Side-chain replacements in a minibinder against an SCP2 domain-containing protein

The binder covered a stretch of β-sheet on its target, an SCP2 domain-containing protein, together with a neighbouring helix and loops rich in aromatic residues. This surface mixed hydrophobic patches with charged side chains. All structures and outcomes here were computed, with no affinity measurements behind them.

Target sequence: MESCKERIGKEYRETIKDIRRVWRAYTERGDEEIYDYGLCFDFVPSEEPGEEPYFRWQLSWGGPSDEFRFFVGPDFSLYKVEYWFMDWFDGAKITLRGKDFELLAEIWEHFFKEIAKMDESVRGQLGEEEWW

Starting binder sequence: VDVDDVDYEVVTVRISPSSVIKRARRMFLFLLRAARRAPDPEEARALLRLAYRAFLIILSIEFGEPPPRFFYRRRRR

The 77-residue binder comprised a strand and two helices between long terminal loops. Each variant was built on, and compared with, the best design so far, the incumbent. Residues belong to the binder unless assigned to the target.

Our calculations indicated that T12P+P67R favored complex formation. In the strand, proline settled against target K5, which threonine had only grazed. In the C-terminal loop, arginine kept the contact with target W88 and reached target F89, while I61 and P68 also met target W88. Broader packing plausibly helped, though neither replacement was isolated. This variant became the incumbent.

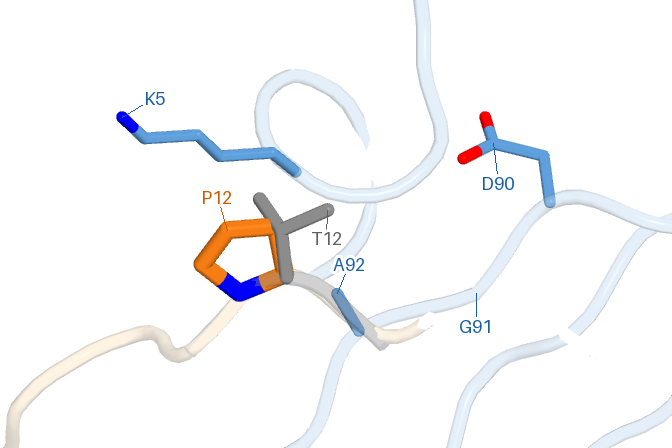
T12P beside target K5, D90, G91 and A92, with the old side chain gray, the new one orange and target residues blue. Here and below, any dashes link polar atoms that lie close in one sampled model; the text follows the consensus of the predictions, so the two can differ.

What V13Y+K22R+R26E produced was much weaker predicted binding. Tyrosine kept the strand's backbone hydrogen bond to target G91 but lost valine's packing against target A92 and K93, perhaps through excess bulk. In the first helix, R22 retained the salt bridge to target E47, while E26 exchanged a bridge to target D42 for one to target R56.

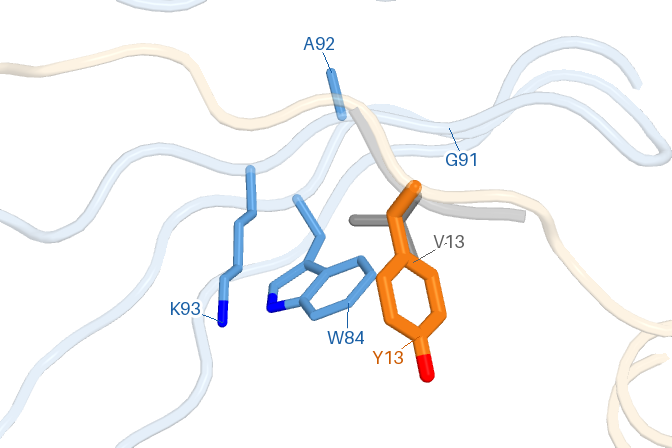
V13Y beside target W84, G91, A92 and K93.

The V1L+F70L+R75E variant's predicted engagement with the target faded sharply. In the C-terminal loop, F70 had lain against target W61 and G62, with a backbone hydrogen bond to target G63. Leucine held none of these firmly, and neighbouring F71 loosened too, suggesting that the ring seated this loop. E75 lost arginine's contact with target Y37; position 1 remained unengaged.

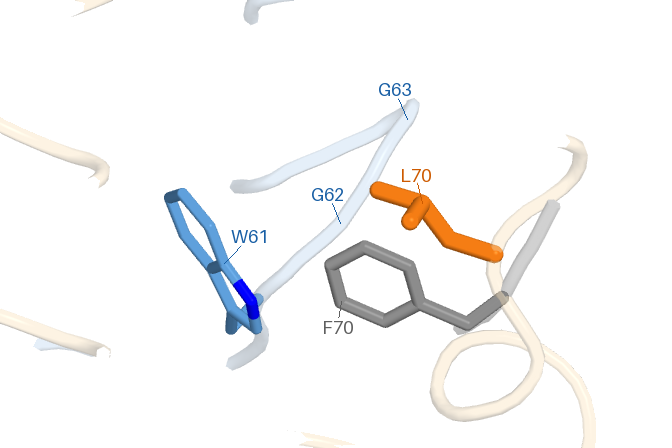
F70L beside target W61, G62 and G63.

Against the target, the P17E+R26F+I61L form was predicted to perform worse than the incumbent. Helix residues P17 and I61 had both rested against target F89, which their replacements only skimmed. F26 touched target C40 and D42 but could not preserve the salt bridge. Lost packing and lost charge pairing were both plausible costs.

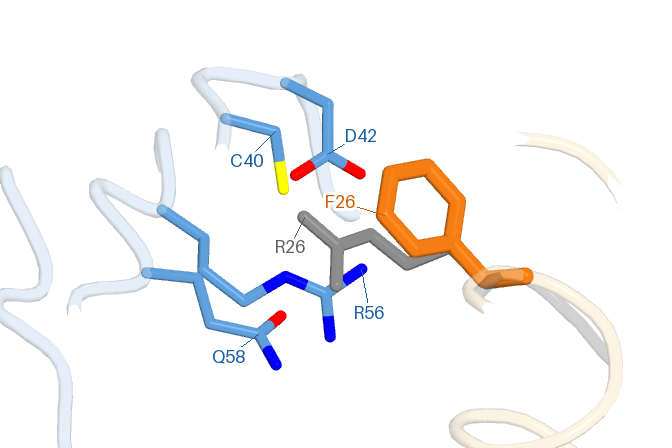
R26F beside target C40, D42, R56 and Q58.

Our calculations indicated that F30W+R67P disfavored complex formation. Tryptophan in the first helix kept phenylalanine's partners, target L39 and C40, and the restored loop proline still met target W88 and F89. Smaller shifts ran both ways, with I61 leaving target W88 as F70 reached it, so the contacts offered no clear explanation.

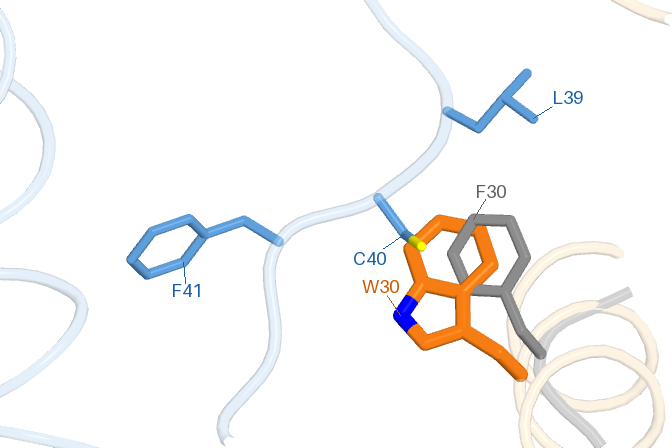
F30W beside target L39, C40 and F41.

V1P+L50M+R74A produced far weaker predicted binding, and the binder could not be placed reliably. V1 had made no steady contact, while L50 in the second helix and R74 in the C-terminal loop had only brushed the target. Those marginal contacts did not account for the result.

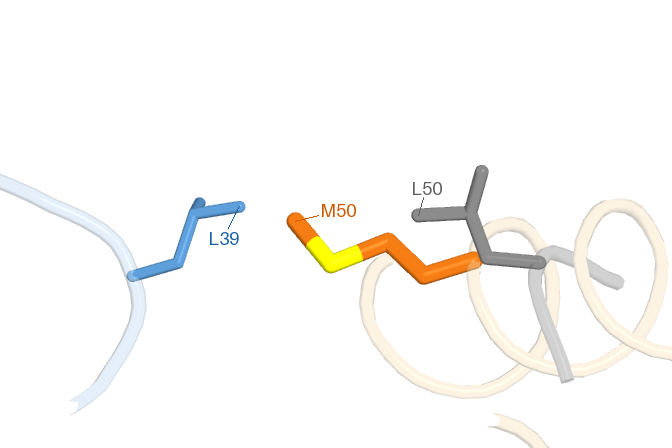
L50M near target L39, with the variant laid onto the incumbent's pose.

The R14K+R67I+F71D variant's modelled engagement faded. Strand position 14 stayed peripheral, and I67 still met target W88 and F89, although I61 and P68 lost target W88. Aspartate gave up the packing of loop residue F71 against target S60 and P64, probably because a short carboxylate substituted poorly for a broad ring.

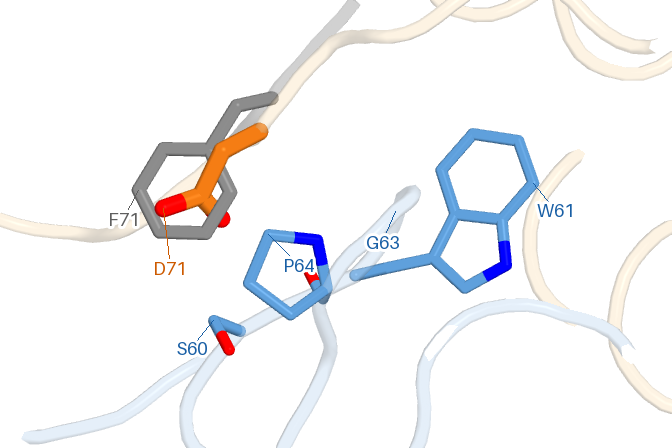
F71D beside target S60, W61, G63 and P64.

The L31W+F70L form performed far worse than the incumbent in the calculations. W31, in the first helix, kept leucine's contact with target W61, though F30 lost target L39. L70 again surrendered both close packing and the backbone bond to target G63. The repetition cast suspicion on F70L without isolating it.

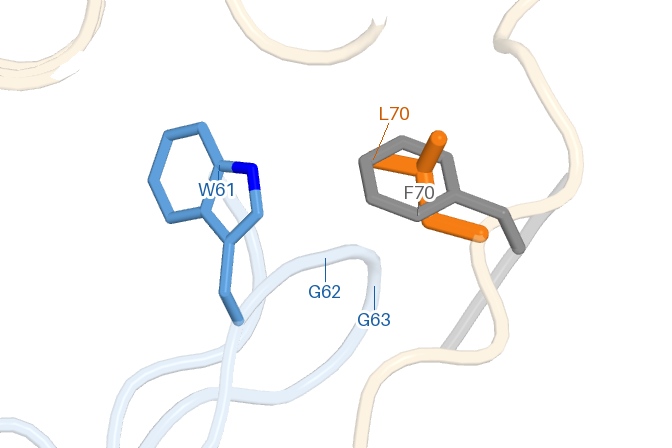
F70L beside target W61, G62 and G63.

Our calculations indicated that D7W+I57L disfavored complex formation. In the N-terminal loop, tryptophan traded a salt bridge with target R97 for packing and a backbone hydrogen bond. In the second helix, leucine still touched target W61 and W88, but I61 and P68 slipped off the latter. Either the lost charge or the altered branching could have mattered.

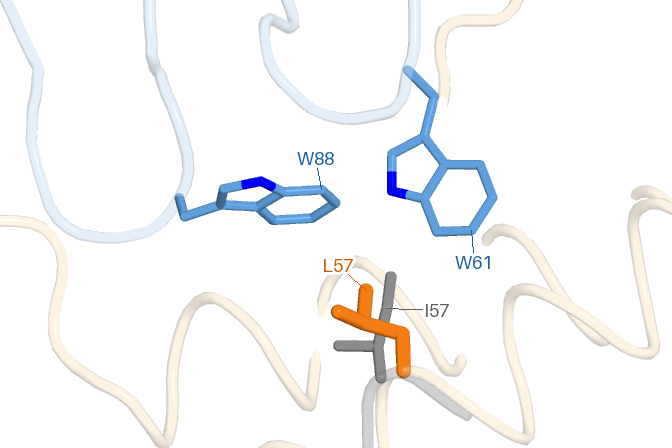
I57L beside target W61 and W88.

What F30Y+R67S+R73Y produced was weaker modelled binding. Y30 added a hydrogen bond to the backbone of target L39, but the short S67 lost close contact with target W88 and F89. Y73 moved to target L39 and W61, giving up arginine's salt bridge with target D66, and F70 lost its backbone bond. Disruption of the loop apparently outweighed any gain.

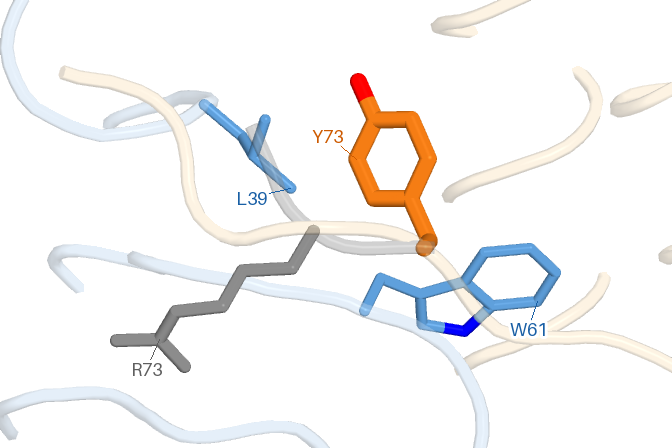
R73Y beside target L39 and W61, with the old binder laid onto the new pose.

The V6A+R26Y+A54G variant's engagement was predicted to fade. Y26 hydrogen-bonded to target E47 in place of the salt bridge to target D42. Glycine removed the methyl group that had touched target W61 and may also have loosened the second helix. Loop position 6 had little contact either way.

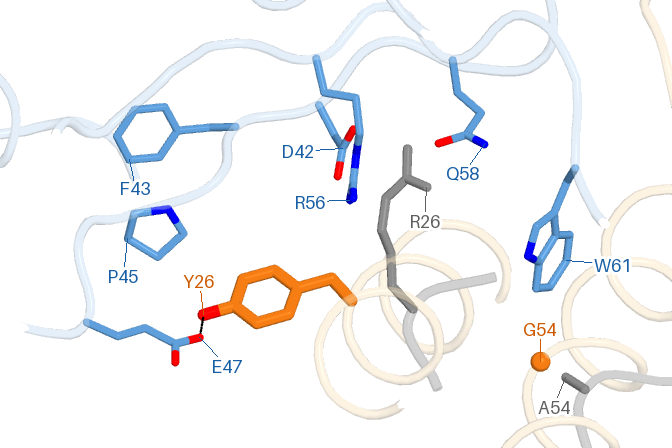
R26Y and A54G among target D42, F43, P45, E47, R56, Q58 and W61.

Against the target, the F30Y+L31K form was computed to perform worse than the incumbent. Y30 shifted from target L39 and C40 to target D42, K31 lost leucine's contact with target W61, and K22 lost its salt bridge. A charge at this hydrophobic contact may have displaced the first helix.

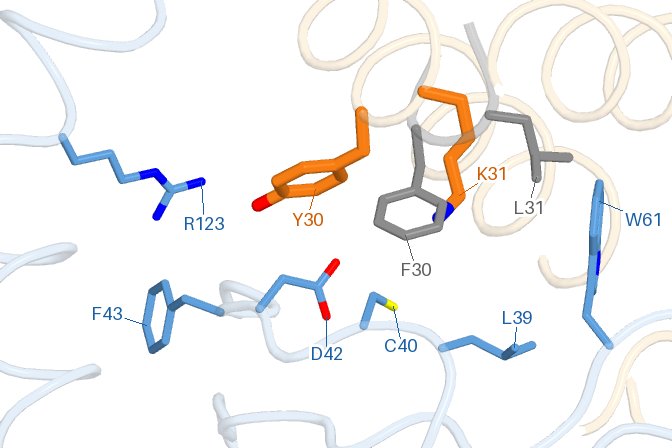
F30Y and L31K among target L39, C40, D42, F43, W61 and R123.

Our calculations indicated that Y8S+P17F+F70M strongly disfavored complex formation. In the N-terminal loop, Y8 had nestled against target Y12 and I94 and hydrogen-bonded to target R13; serine lost all of this, plausibly a major cost. F17 still met target F89. M70 preserved the backbone bond and the contact with target W61, but not that with target G62.

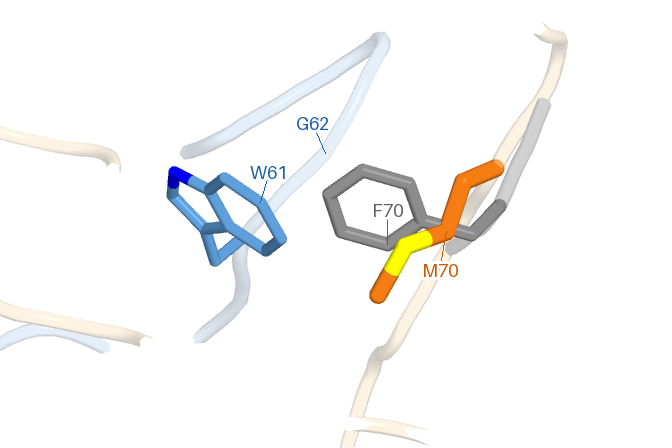
F70M beside target W61 and G62.

D7A+F71M+R74E produced much weaker predicted binding. Alanine removed the salt bridge to target R97, and methionine failed to hold target S60 and P64 as phenylalanine had. Position 74 stayed marginal despite its reversed charge. The losses echoed earlier ones at positions 7 and 71, consistent with roles for the acid and the ring.

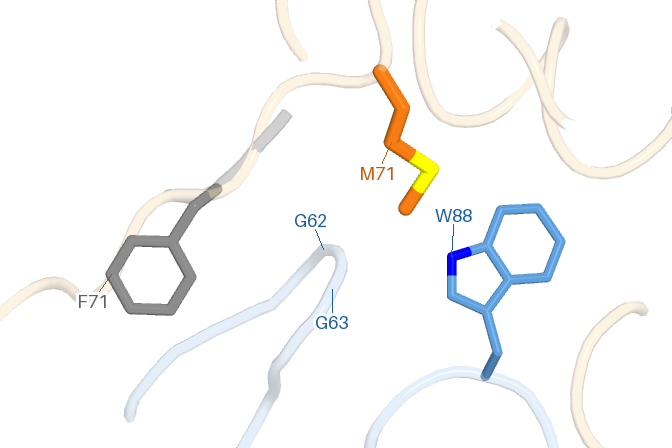
F71M with target G62, G63 and W88, the old binder laid onto the new pose.

The A24R+Y72R variant's computed engagement fell steeply, and no dependable binding arrangement emerged. A24, in the first helix, had sat close to target W61, while loop residue Y72 had bonded to that residue's backbone and leaned on target L39. Crowding or lost aromatic packing could have been responsible, but both remained conjecture.

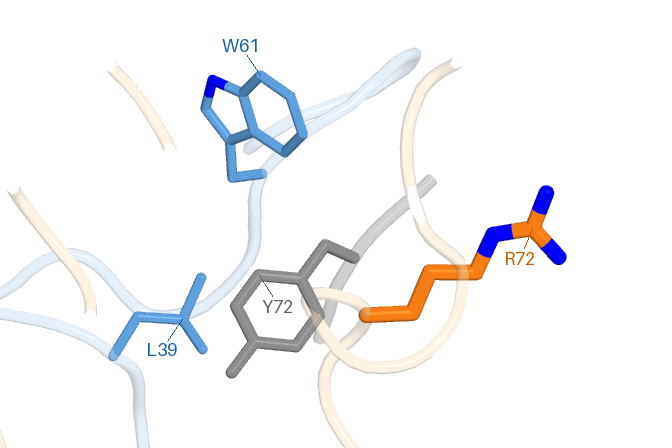
Y72R with target L39 and W61.

The R14N+R53M+A54F form was predicted to perform far worse than the incumbent. Positions 14 and 53 had scarcely touched the target. F54 still met target W61, but R23 lost its salt bridge to target E67 and F30 left target L39. A large ring in alanine's place may have forced the neighbouring helix to adjust.

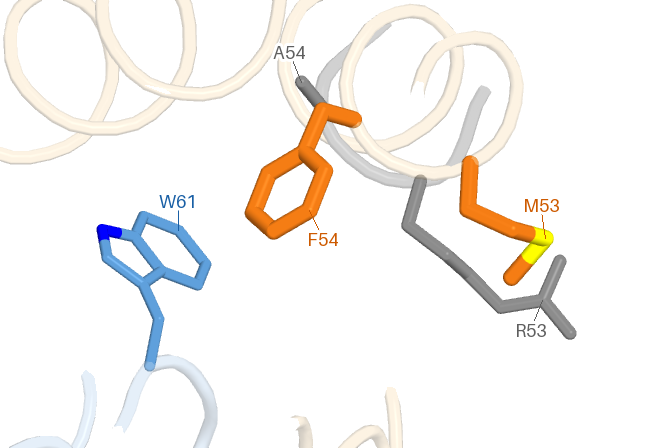
A54F and R53M beside target W61.

Our calculations indicated that V11D+F30R+R77Y disfavored complex formation. D11 preserved the strand's pairing with target K93, and terminal position 77 remained free. R30 gained a salt bridge to target D42 but lost target L39 and approached the positively charged target R56, suggesting that a hydrophobic ring suited this site better.

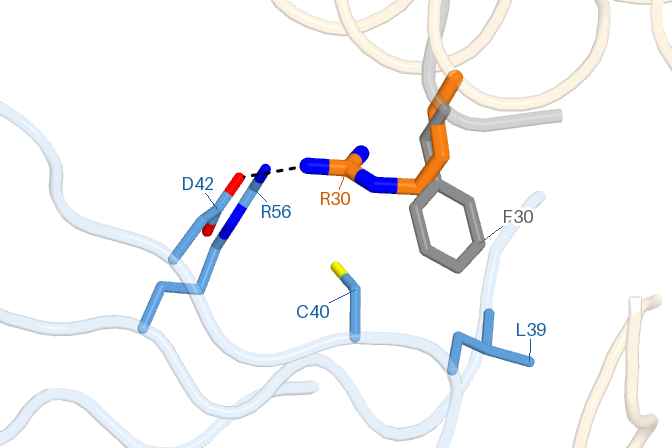
F30R beside target L39, C40, D42 and R56.

What F30W+A54S+E62A produced was tighter predicted binding, and all three replacements were kept. W30 retained target L39 and C40, while S54 turned alanine's packing against target W61 into a hydrogen bond. R23 and A24 closed onto that tryptophan as L31 left it, and R23 hydrogen-bonded to target S65. Position 62, in the second helix, made no steady contact before or after. Serine's small polar group was a plausible contributor, but credit could not be divided; F30W had also appeared in a losing variant.

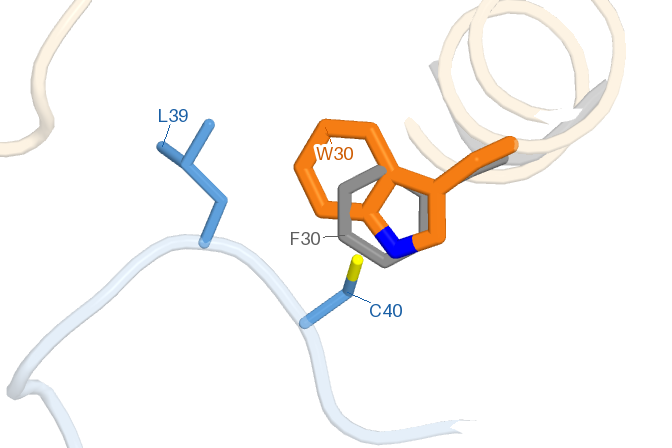
F30W beside target L39 and C40.

The best design overall carried T12P+F30W+A54S+E62A+P67R. It was predicted to bind far better than the starting design, through a confidently modelled interface.

Final binder sequence: VDVDDVDYEVVPVRISPSSVIKRARRMFLWLLRAARRAPDPEEARALLRLAYRSFLIILSIAFGEPRPRFFYRRRRR

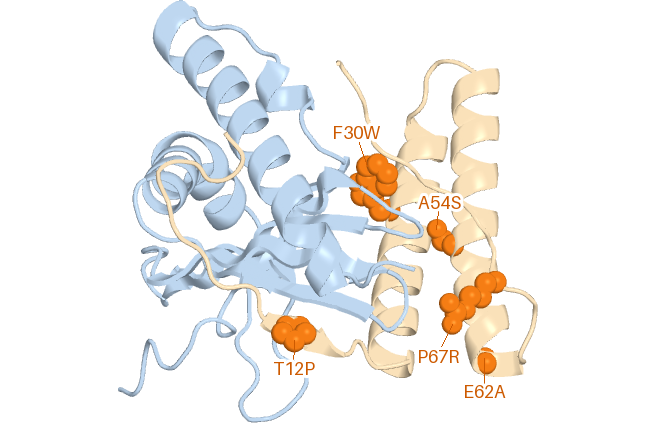
The final complex, with the target pale blue, the binder pale orange and side chains differing from the start as orange spheres.

The predictions favored a binder that surrounded target W61, W88 and F89 with largely hydrophobic packing from I15, P17, V20, M27, I57 and I61, joined by the long side chain of R67. On one side, V11, V13 and I15 paired with the target's backbone, and aromatic Y8 covered target Y12 and I94. On the other, the rings of F70, F71 and Y72 seated the C-terminal loop. Position 30 suited phenylalanine or tryptophan against target L39 and C40, and position 54 a small side chain, serine in the best design. Positive residues at 22, 23, 26 and 73 matched target E47, E67, D42 and D66, respectively.

Because replacements always came in groups, these preferences remained inferences. Within that limit, the predictions favored keeping the loop aromatics and the charges at 7, 26 and 73, and avoiding bulk at 13, 24 or 54, glycine at 54, and positive charge at 30 or 31.